The starting design is a nanobody set against a methyltransferase domain-containing protein. Everything said here about structures and binding comes from computational prediction, not measurement.

Target sequence: MWDERYAASDRVWSAGPNAEVERIVSPWPPGRALDLGAGEGRHAIWLASLGWRVTAVDFSAVGLGKGESEATRRGLAVDWAVADARSWQPSPGVLYDLVLVAYLHLPEDVLGRCRRWLAPGGALVVVGHALRNLTDGVGGPQDPALLHTLDELRAASEDLHVERCEELVRHTEGGDAIDAVLVARRPAA

Starting nanobody sequence: QVQLVESGGGSVQAGGSLRLSCAASGVDEGVDSLGWFRQAPGKQREFVAAIALDDGTTYYADSVKGRFTITRDNAKNTMYLQMDSLKPEDTAVYYCNARRDDDDYDGFYYWGQGTQVTVSS

Backbone model:
């Protein structure tokens, strides 16, 4: 019954990062990164390949386990943590130059917590399906509670310098998806 | 929608065994794993065990390795957690969970209502 899924799961890393995440982050010098809601680690592995020191957090031991196997195969190091992303916190004193939340909806309060983990000059990057995707786009979650609005993203970043907060069209083989994108930066010291 | 119902919790003396069941409905090709978390009073919810639906690979928290075994009955869409050599620190509410993966790896998590396990000295 479940056998048809094996080939699809093996392809996640060959596709690389989400194209918009890649466009945003590729110019940045590597530092310490958090991939919150990492799944199978497509972003964590990509960031590690660029020289970032990556922590990858997800609920799924299965997803992270597949990511760990792939990272090992590539000779890449990532800190994998199986945890409830809604309540997880880094060790005291740990700050990140990048906090990435890609295609994972968190309550506004939890997303606001993430900004406190930014190092001076660090960036919060959120990319995920916009609420408008339900009516105007393809794919993604069908529960409105799992989708992003620009108002939600602005509220989560009110004490940061917002570089981008917008909706974008992502062209897929199944049609156009509508994403929300936030890039917000903690002022340098 | 994925729905998960736990059963099999109860009270047992230290050293004893229990078997938890999770009846899963709404599990389609998008669901890639089933698993167990637990939450003791005053503590955060912690990972216990998981099983990959594609190849049956199992994962365990260090605290339960060698004592707990996760299995799945594909015919019944039911997952089991065999808990042997139980200790008082295993006392918790145990939650079945499912992870739904889609084309862009958003990761949706579904939770059951929980079943209480109490291990007395």
């Amino acid at each position: 019954m479940w056998d048809e899924r094996y080939a699809a799961s093996d392809r996640v890393w060959s596709a690389g990062p989400n194209a918009e995440v890649e466009r945003i982050v590729s110019p940045w010098p590597p530092g310490r990164a958090l991939d919150l809601g990492a799944g199978e680690g497509r972003h964590a592995i990509w960031l590690a390949s660029l020289g970032w020191r990556v922590t990858a957090v997800d609920f799924s031991a299965v997803g992270l386990g597949k990511g760990e196997s792939e990272a090992t195969r590539r000779g890449l190091a990532v800190d994998w943590a199986v945890a409830d992303a809604r309540s997880w916190q880094p060790s005291p004193g740990v700050l990140y130059d990048l906090v990435l939340v890609a295609y994972l909806h968190l309550p506004e309060d939890v997303l606001g917590r993430c900004r406190r983990w930014l190092a001076p000059g660090g960036a919060l990057v959120v990319v995920g399906h916009a609420l408008r995707n339900l009516t105007d786009g393809v794919g993604g979650p069908q529960d409105p509670a799992l989708l992003h609005t620009l108002d939600e993203l602005r509220a989560a970043s009110e004490d940061l310098h917002v570089e981008r907060c917008e909706e974008l069209v992502r062209h897929t083989e199944g049609g156009d998806a509508i994403d929300a994108v936030l890039v917000a930066r903690r002022p340098a010291a | 929608q994925v729905q998960l119902v736990e059963s099999g919790g109860g009270s047992v003396q230290a050293g004893g065994s229990l078997r938890l069941s999770c009846a899963a409905s709404g599990v389609d090709e998008g669901v890639d794993s089933l698993g167990w978390f637990r939450q003791a009073p005053g503590k955060q919810r912690e990972f216990v065990a998981a099983i990959a639906l594609d190849d049956g690979t199992t994962y365990y928290a260090d605290s339960v390795k060698g004592r707990f075994t996760i299995t799945r009955d594909n015919a019944k869409n039911t997952m089991y957690l065999q808990m042997d050599s139980l200790k008082p620190e295993d006392t918790a509410v145990y939650y079945c969970n499912a992870r739904r993966d889609d084309d862009d790896y958003d990761g949706f998590y579904y939770w059951g209502q929980g079943t209480q396990v109490t291990v007395s000295s």

Residues are numbered sequentially along each chain, not by an antibody scheme. The binder's framework residues Phe37 and Trp111 join Tyr109 of CDR3 around target Phe59. Binder Ser33 in CDR1 and Ala52 and Tyr59 in CDR2 rest against helical target Val62, while the rest of CDR3 reaches toward target Arg42, Pro141 and Arg170. Each mutant is compared with the parent, the best design so far.

What does p.Asp54Phe do in CDR2?

Result: It is predicted to weaken binding. Binder Asp54 forms a salt bridge with target Lys66 and a backbone hydrogen bond to target Tyr6. Phenylalanine still lies against Tyr6 but loses both polar links, and a new contact between binder Leu53 and target Trp2 apparently cannot compensate.

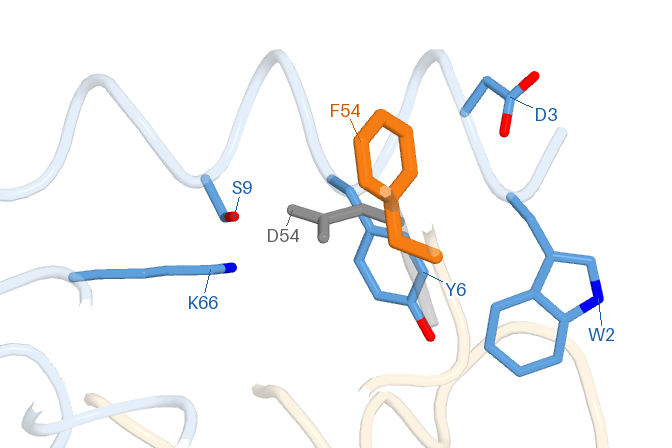
Edit p.Asp54Phe near target Tyr6 and Lys66, with the old side chain gray, the new one orange and target residues blue. Throughout, dashed lines are the polar contacts of just the one model drawn; the text goes by what most predictions agree on, which may be fewer bonds.

How does p.Phe108Tyr fare in CDR3?

Result: The edit is predicted to be tolerated, with no clear gain. The ring keeps its contact with target Pro141 but loses Leu146, and the added hydroxyl finds no hydrogen-bond partner. The parent stays.

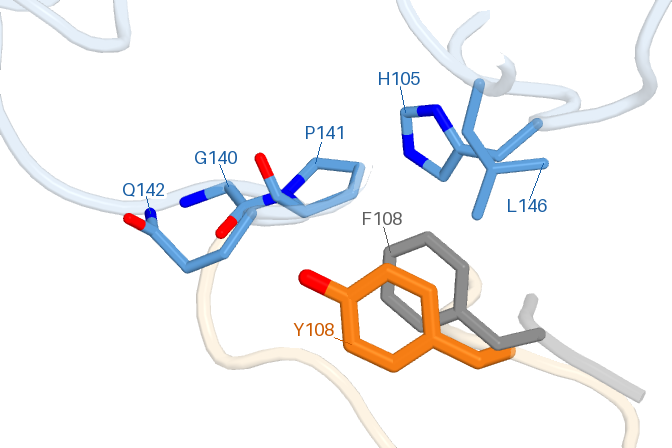
Edit p.Phe108Tyr beside target Pro141 and Leu146.

What happens with p.Tyr59Leu/p.Asp106Tyr?

Result: This mutant is far less likely to bind, by the model. In the parent, binder Tyr59 covers target Ala61, Val62 and Gly65, while CDR3's Asp106 grazes target Tyr103, His129, Gly140 and Pro141. The mutant has no reliable pose, so either reduced helix coverage or added bulk in CDR3 could be responsible.

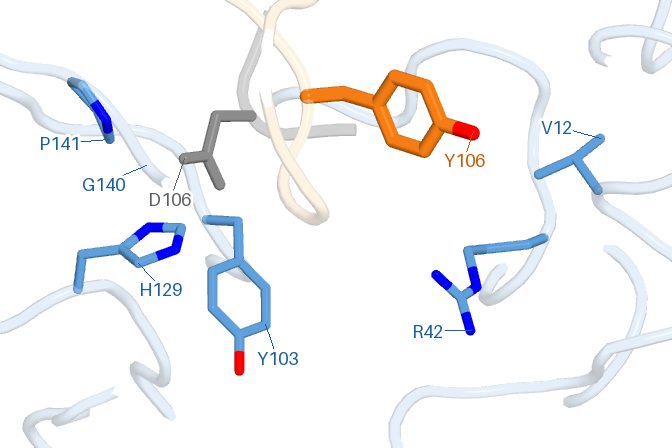
Edit p.Asp106Tyr, overlaid on the parent's pose, near target Tyr103, His129 and Pro141.

What is the effect of p.Arg99Ser/p.Asp104Glu in CDR3?

Result: The pair is expected to reduce affinity. The parent's Arg99 leans on target Ser60, and its Asp104 pairs with target Arg170. One edit removes a long, positive side chain and the other lengthens an acid, but the mutant's placement is too uncertain to show which matters.

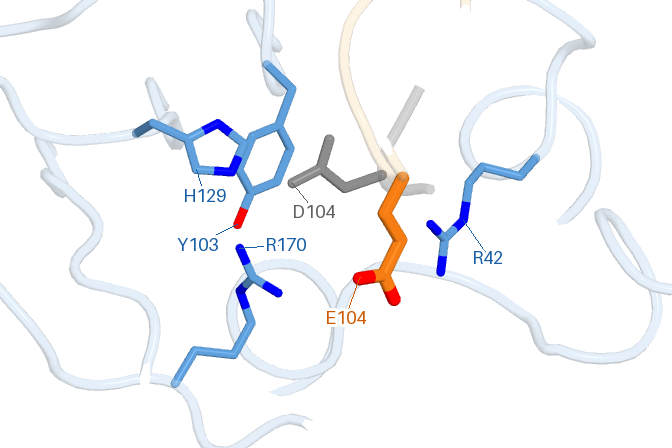
Edit p.Asp104Glu near target Arg42 and Arg170.

What does p.Asp101Gln do in CDR3?

Result: Predicted binding is essentially unchanged, and the parent stays. Binder Asp101 sits near target Glu40, which shares its negative charge. Neutral glutamine removes that pairing and just brushes Glu40, so relieving the repulsion alone seems to achieve little.

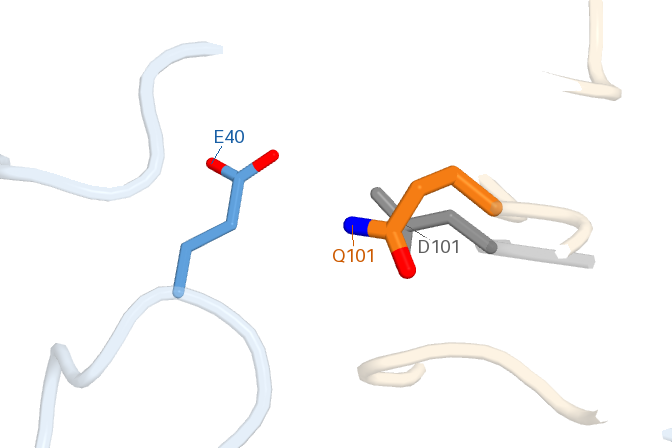
Edit p.Asp101Gln beside target Glu40.

And p.Asp101Arg at the same position?

Result: This edit is predicted to strengthen binding and is carried forward. Arginine also makes only slight contact with target Glu40, but it replaces a like charge with an opposite one. Attraction at a distance could explain why it does more than glutamine. Nearby, binder Phe108 trades target Leu146 for Gly140.

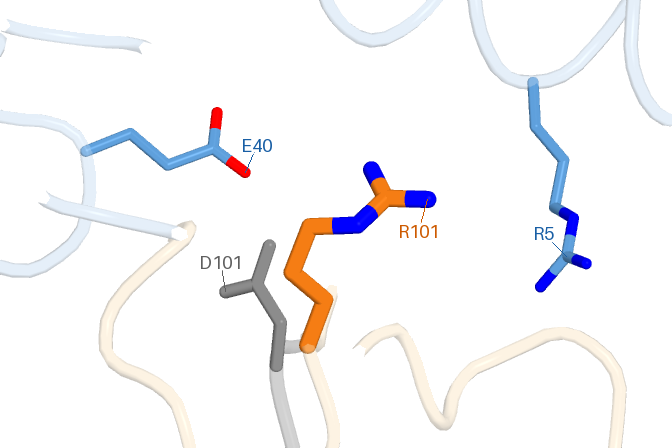
Edit p.Asp101Arg near target Arg5 and Glu40.

How does p.Asp54Val fare?

Result: It is predicted to be severely damaging. The salt bridge to target Lys66 disappears, valine makes no lasting target contact, and binder Phe108 returns from target Gly140 to Leu146. Both hydrophobic replacements at position 54 give up the charge pair, which suggests that the acid matters.

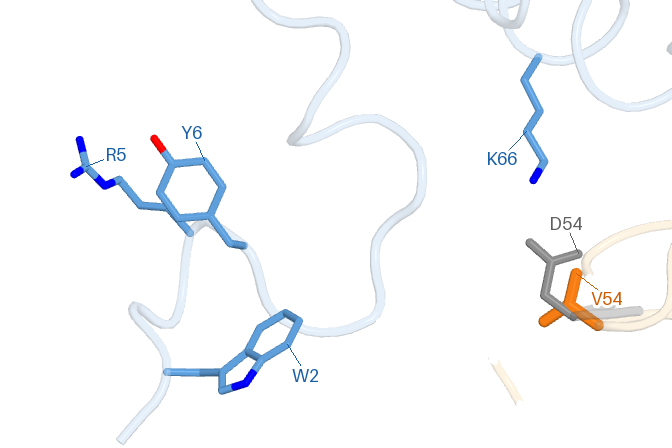
Edit p.Asp54Val near target Tyr6 and Lys66.

What follows from p.Asp106Glu/p.Tyr109Val in CDR3?

Result: The model makes this mutant less likely to bind. The longer Glu106 settles against target Tyr103, which aspartate only skims. Val109 still touches target Phe59 but cannot reproduce tyrosine's hydrogen bond to target Asp58. That loss is a plausible cause, though the two edits are not separated here.

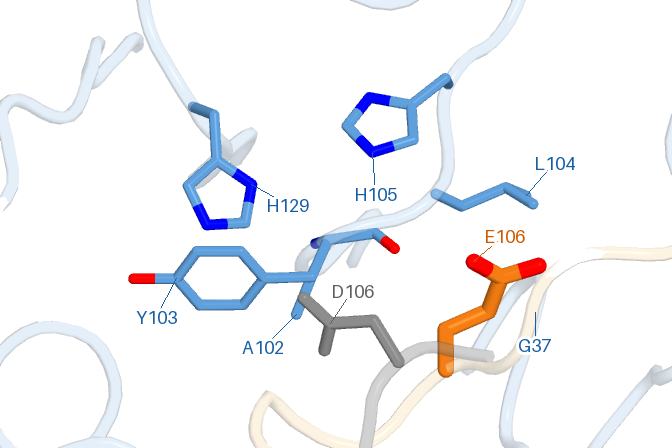
Edit p.Asp106Glu near target Tyr103, His105 and His129.

What does p.Ala52Glu do in CDR2?

Result: A large drop in affinity is expected. Binder Ala52 fits against target Val62, whereas the glutamate mutant has no dependable pose. A long, charged side chain probably suits this close, nonpolar contact poorly, even with target Lys66 nearby.

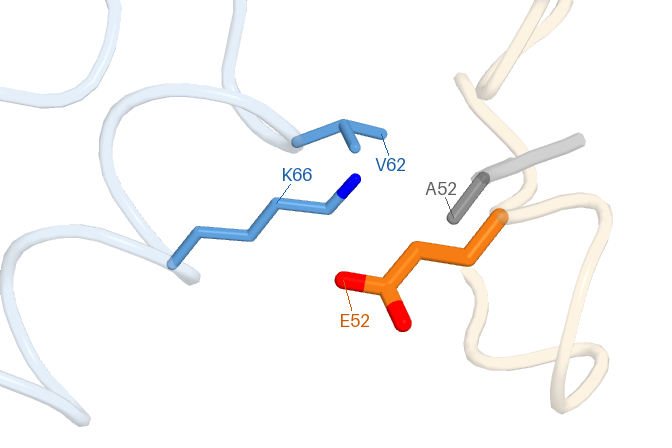
Edit p.Ala52Glu near target Val62 and Lys66.

What is the effect of p.Gly107Ile in CDR3?

Result: The edit is predicted to be advantageous and joins the parent. Glycine has no persistent contact, and isoleucine only lightly touches target Gly39, Glu40 and His105. More changes at binder Tyr105, which gains a hydrogen bond to target Asn18, a backbone hydrogen bond to target His105 and contact with target Arg170. Binder Phe108 loses target Gly140. Replacing flexible glycine with a branched residue may help by steadying the loop.

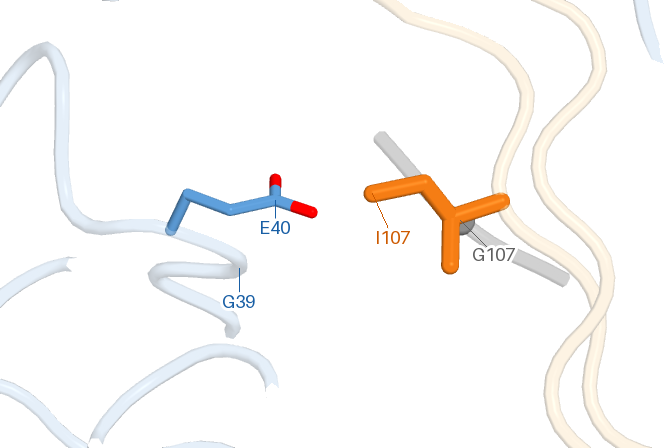
Edit p.Gly107Ile beside target Gly39 and Glu40.

How does p.Phe108Tyr fare on this parent?

Result: Here it is expected to enhance affinity, and it is kept. Phenylalanine now lies against target His105 and Pro141, and tyrosine holds both while adding target Leu146. The same edit made no clear difference earlier, so its value seems to depend on the surrounding loop, which has since acquired Arg101 and Ile107.

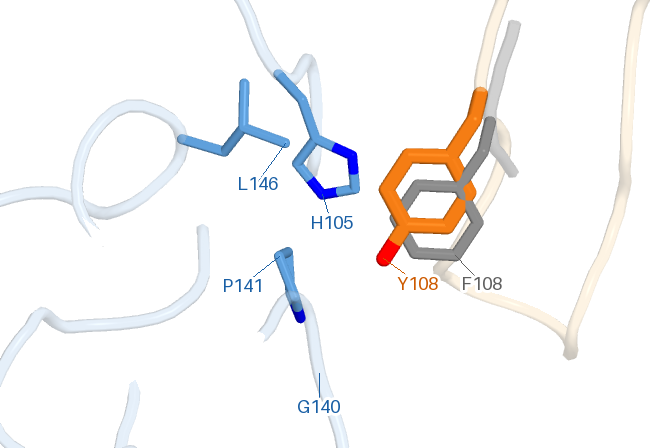
Edit p.Phe108Tyr among target His105, Pro141 and Leu146.

What happens with p.Arg99Gln?

Result: Binding is predicted to weaken sharply. In this parent, Arg99 forms a salt bridge with target Glu40 as well as touching target Ser60. Glutamine hydrogen-bonds to Ser60 but loses the bridge, the pose shifts, and binder Asp104 loses a salt bridge with target Arg42. The positive charge probably helps anchor CDR3.

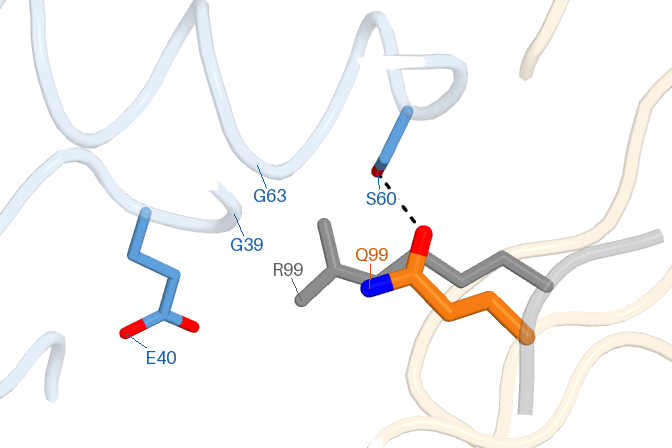
Edit p.Arg99Gln near target Glu40 and Ser60.

What does p.Ser33Ala/p.Ala52Ser do across CDR1 and CDR2?

Result: This mutant is more likely to bind, by the model, and becomes the parent. Both positions stay small and remain against target Val62. Binder Asp32 gains a salt bridge with target Lys66, and binder Arg99 presses against target Glu40, though it also nears the like-charged Lys66. CDR3 gives up contacts with target Asn18, Arg42 and Gly140. A subtle reseating may explain the gain, but neither edit can be credited alone.

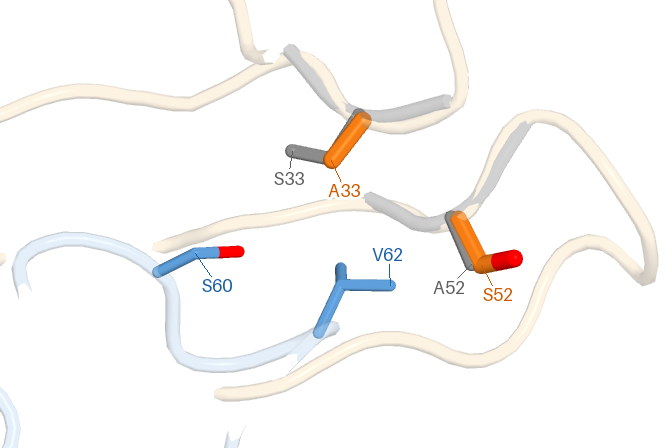
Edits p.Ser33Ala/p.Ala52Ser near target Ser60 and Val62.

How does p.Asp106Ile fare?

Result: It is predicted to be damaging. Binder Asp106 now hydrogen-bonds to target His105 and His129. Isoleucine rests against target Tyr103 and His129 but cannot accept those bonds with its side chain. Other contacts go too, including binder Arg45's salt bridge with target Asp84. Nonpolar contact seems a poor substitute beside these histidines.

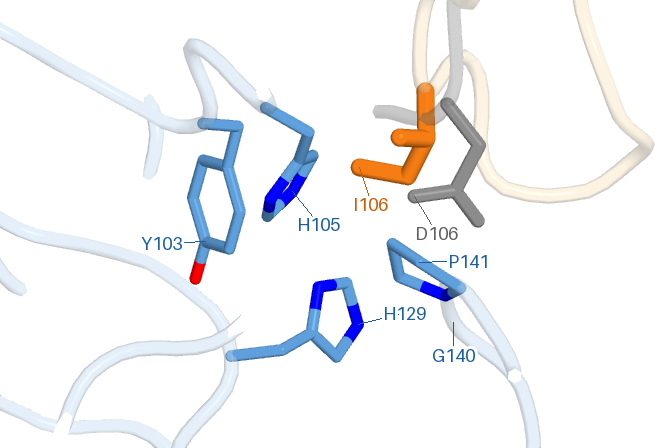
Edit p.Asp106Ile near target Tyr103, His105 and His129.

What is the effect of p.Asp104Val?

Result: The edit is predicted to be tolerated, without enough benefit to replace the parent. Binder Asp104 has no stable partner at this stage, while valine meets target Arg11, Ala15 and Arg42. These gains may be offset by the loss of binder Arg45's bridge to target Asp84 and by binder Glu29 approaching the like-charged target Glu4.

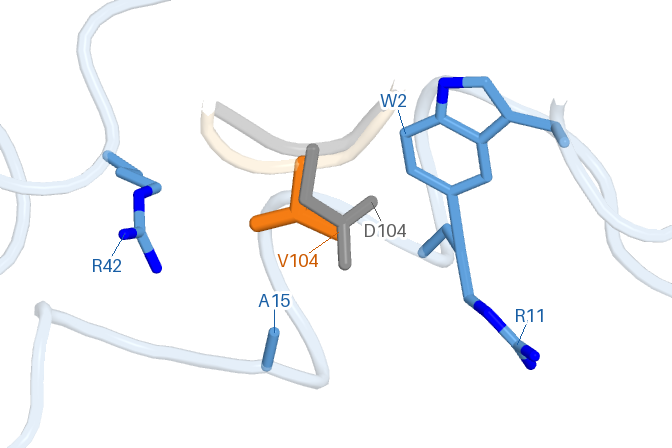
Edit p.Asp104Val near target Arg11, Ala15 and Arg42.

What follows from p.Asp106Ser?

Result: The model expects much lower affinity. Serine is polar but shorter and uncharged, and it only grazes target His105 and His129, losing aspartate's hydrogen bonds to both. Binder Tyr108 also loses target Leu146. Together with the isoleucine mutant, this suggests that the site needs the reach and acceptor atoms of the carboxylate.

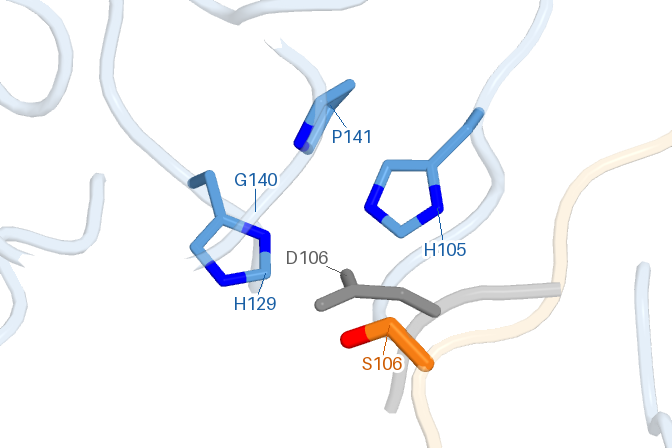
Edit p.Asp106Ser near target His105 and His129.

What does p.Arg101Leu do?

Result: The mutant is far less likely to bind, by the model. In this parent, Arg101 forms a full salt bridge with target Glu40, which leucine scarcely contacts. Binder Asp106 and Tyr108 also lose interactions with target His105. Positive charge at position 101 appears to support the wider loop, despite the nearby target Lys66.

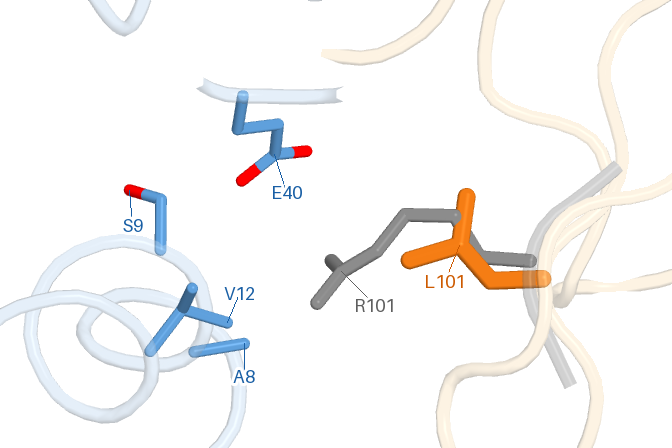
Edit p.Arg101Leu near target Val12 and Glu40.

What happens with p.Tyr109Ser?

Result: This edit is predicted to weaken binding. Serine still touches target Phe59 but loses the hydrogen bond to target Asp58. The pose shifts, pulling binder Phe37 away from target Ala83 and Asp84, and binder Arg45 out of close contact with Asp84. Tyrosine's ring probably both covers Phe59 and carries the hydroxyl far enough to reach Asp58.

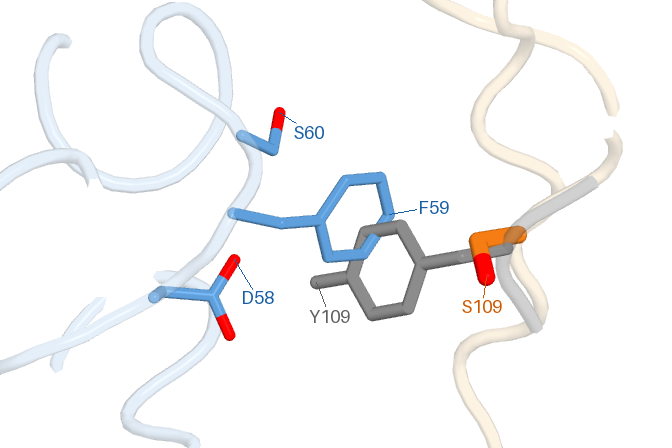
Edit p.Tyr109Ser beside target Asp58 and Phe59.

The best design overall carries p.Ser33Ala/p.Ala52Ser/p.Asp101Arg/p.Gly107Ile/p.Phe108Tyr. It is far more likely to bind than the starting design, by the model, and its interface is predicted with confidence.

Final nanobody sequence: QVQLVESGGGSVQAGGSLRLSCAASGVDEGVDALGWFRQAPGKQREFVAAISLDDGTTYYADSVKGRFTITRDNAKNTMYLQMDSLKPEDTAVYYCNARRRDDDYDIYYYWGQGTQVTVSS

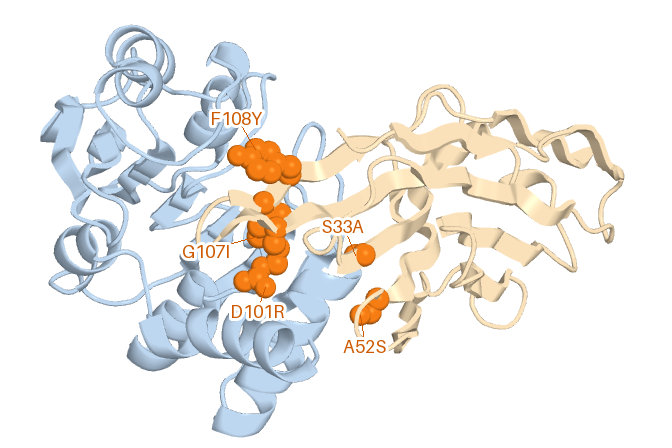
The final complex, with the target pale blue, the binder pale orange and side chains that differ from the start as orange spheres.

For this target, the predictions favor well-placed charges around an aromatic core. Binder Arg99 and Arg101 pair with target Glu40, binder Asp54 and Asp32 pair with target Lys66, and binder Asp106 hydrogen-bonds to target His105 and His129. Binder Tyr109 links target Asp58 and Phe59, supported by binder Phe37 and Trp111, while binder Phe47 and Tyr59 cover target Ala61. The roles of these four supporting aromatics rest mainly on contacts, since none is edited alone.

The predictions also favor small side chains at binder positions 33 and 52 against target Val62, isoleucine over glycine at 107 and, in that remodelled loop, tyrosine at 108 against target His105, Pro141 and Leu146. Binder position 104 accepts either aspartate or valine. The changes to avoid, by the model, are removing the positive charge at 99 or 101, replacing the acid at 54 or 106 with an uncharged residue, placing glutamate at 52 and shrinking Tyr109.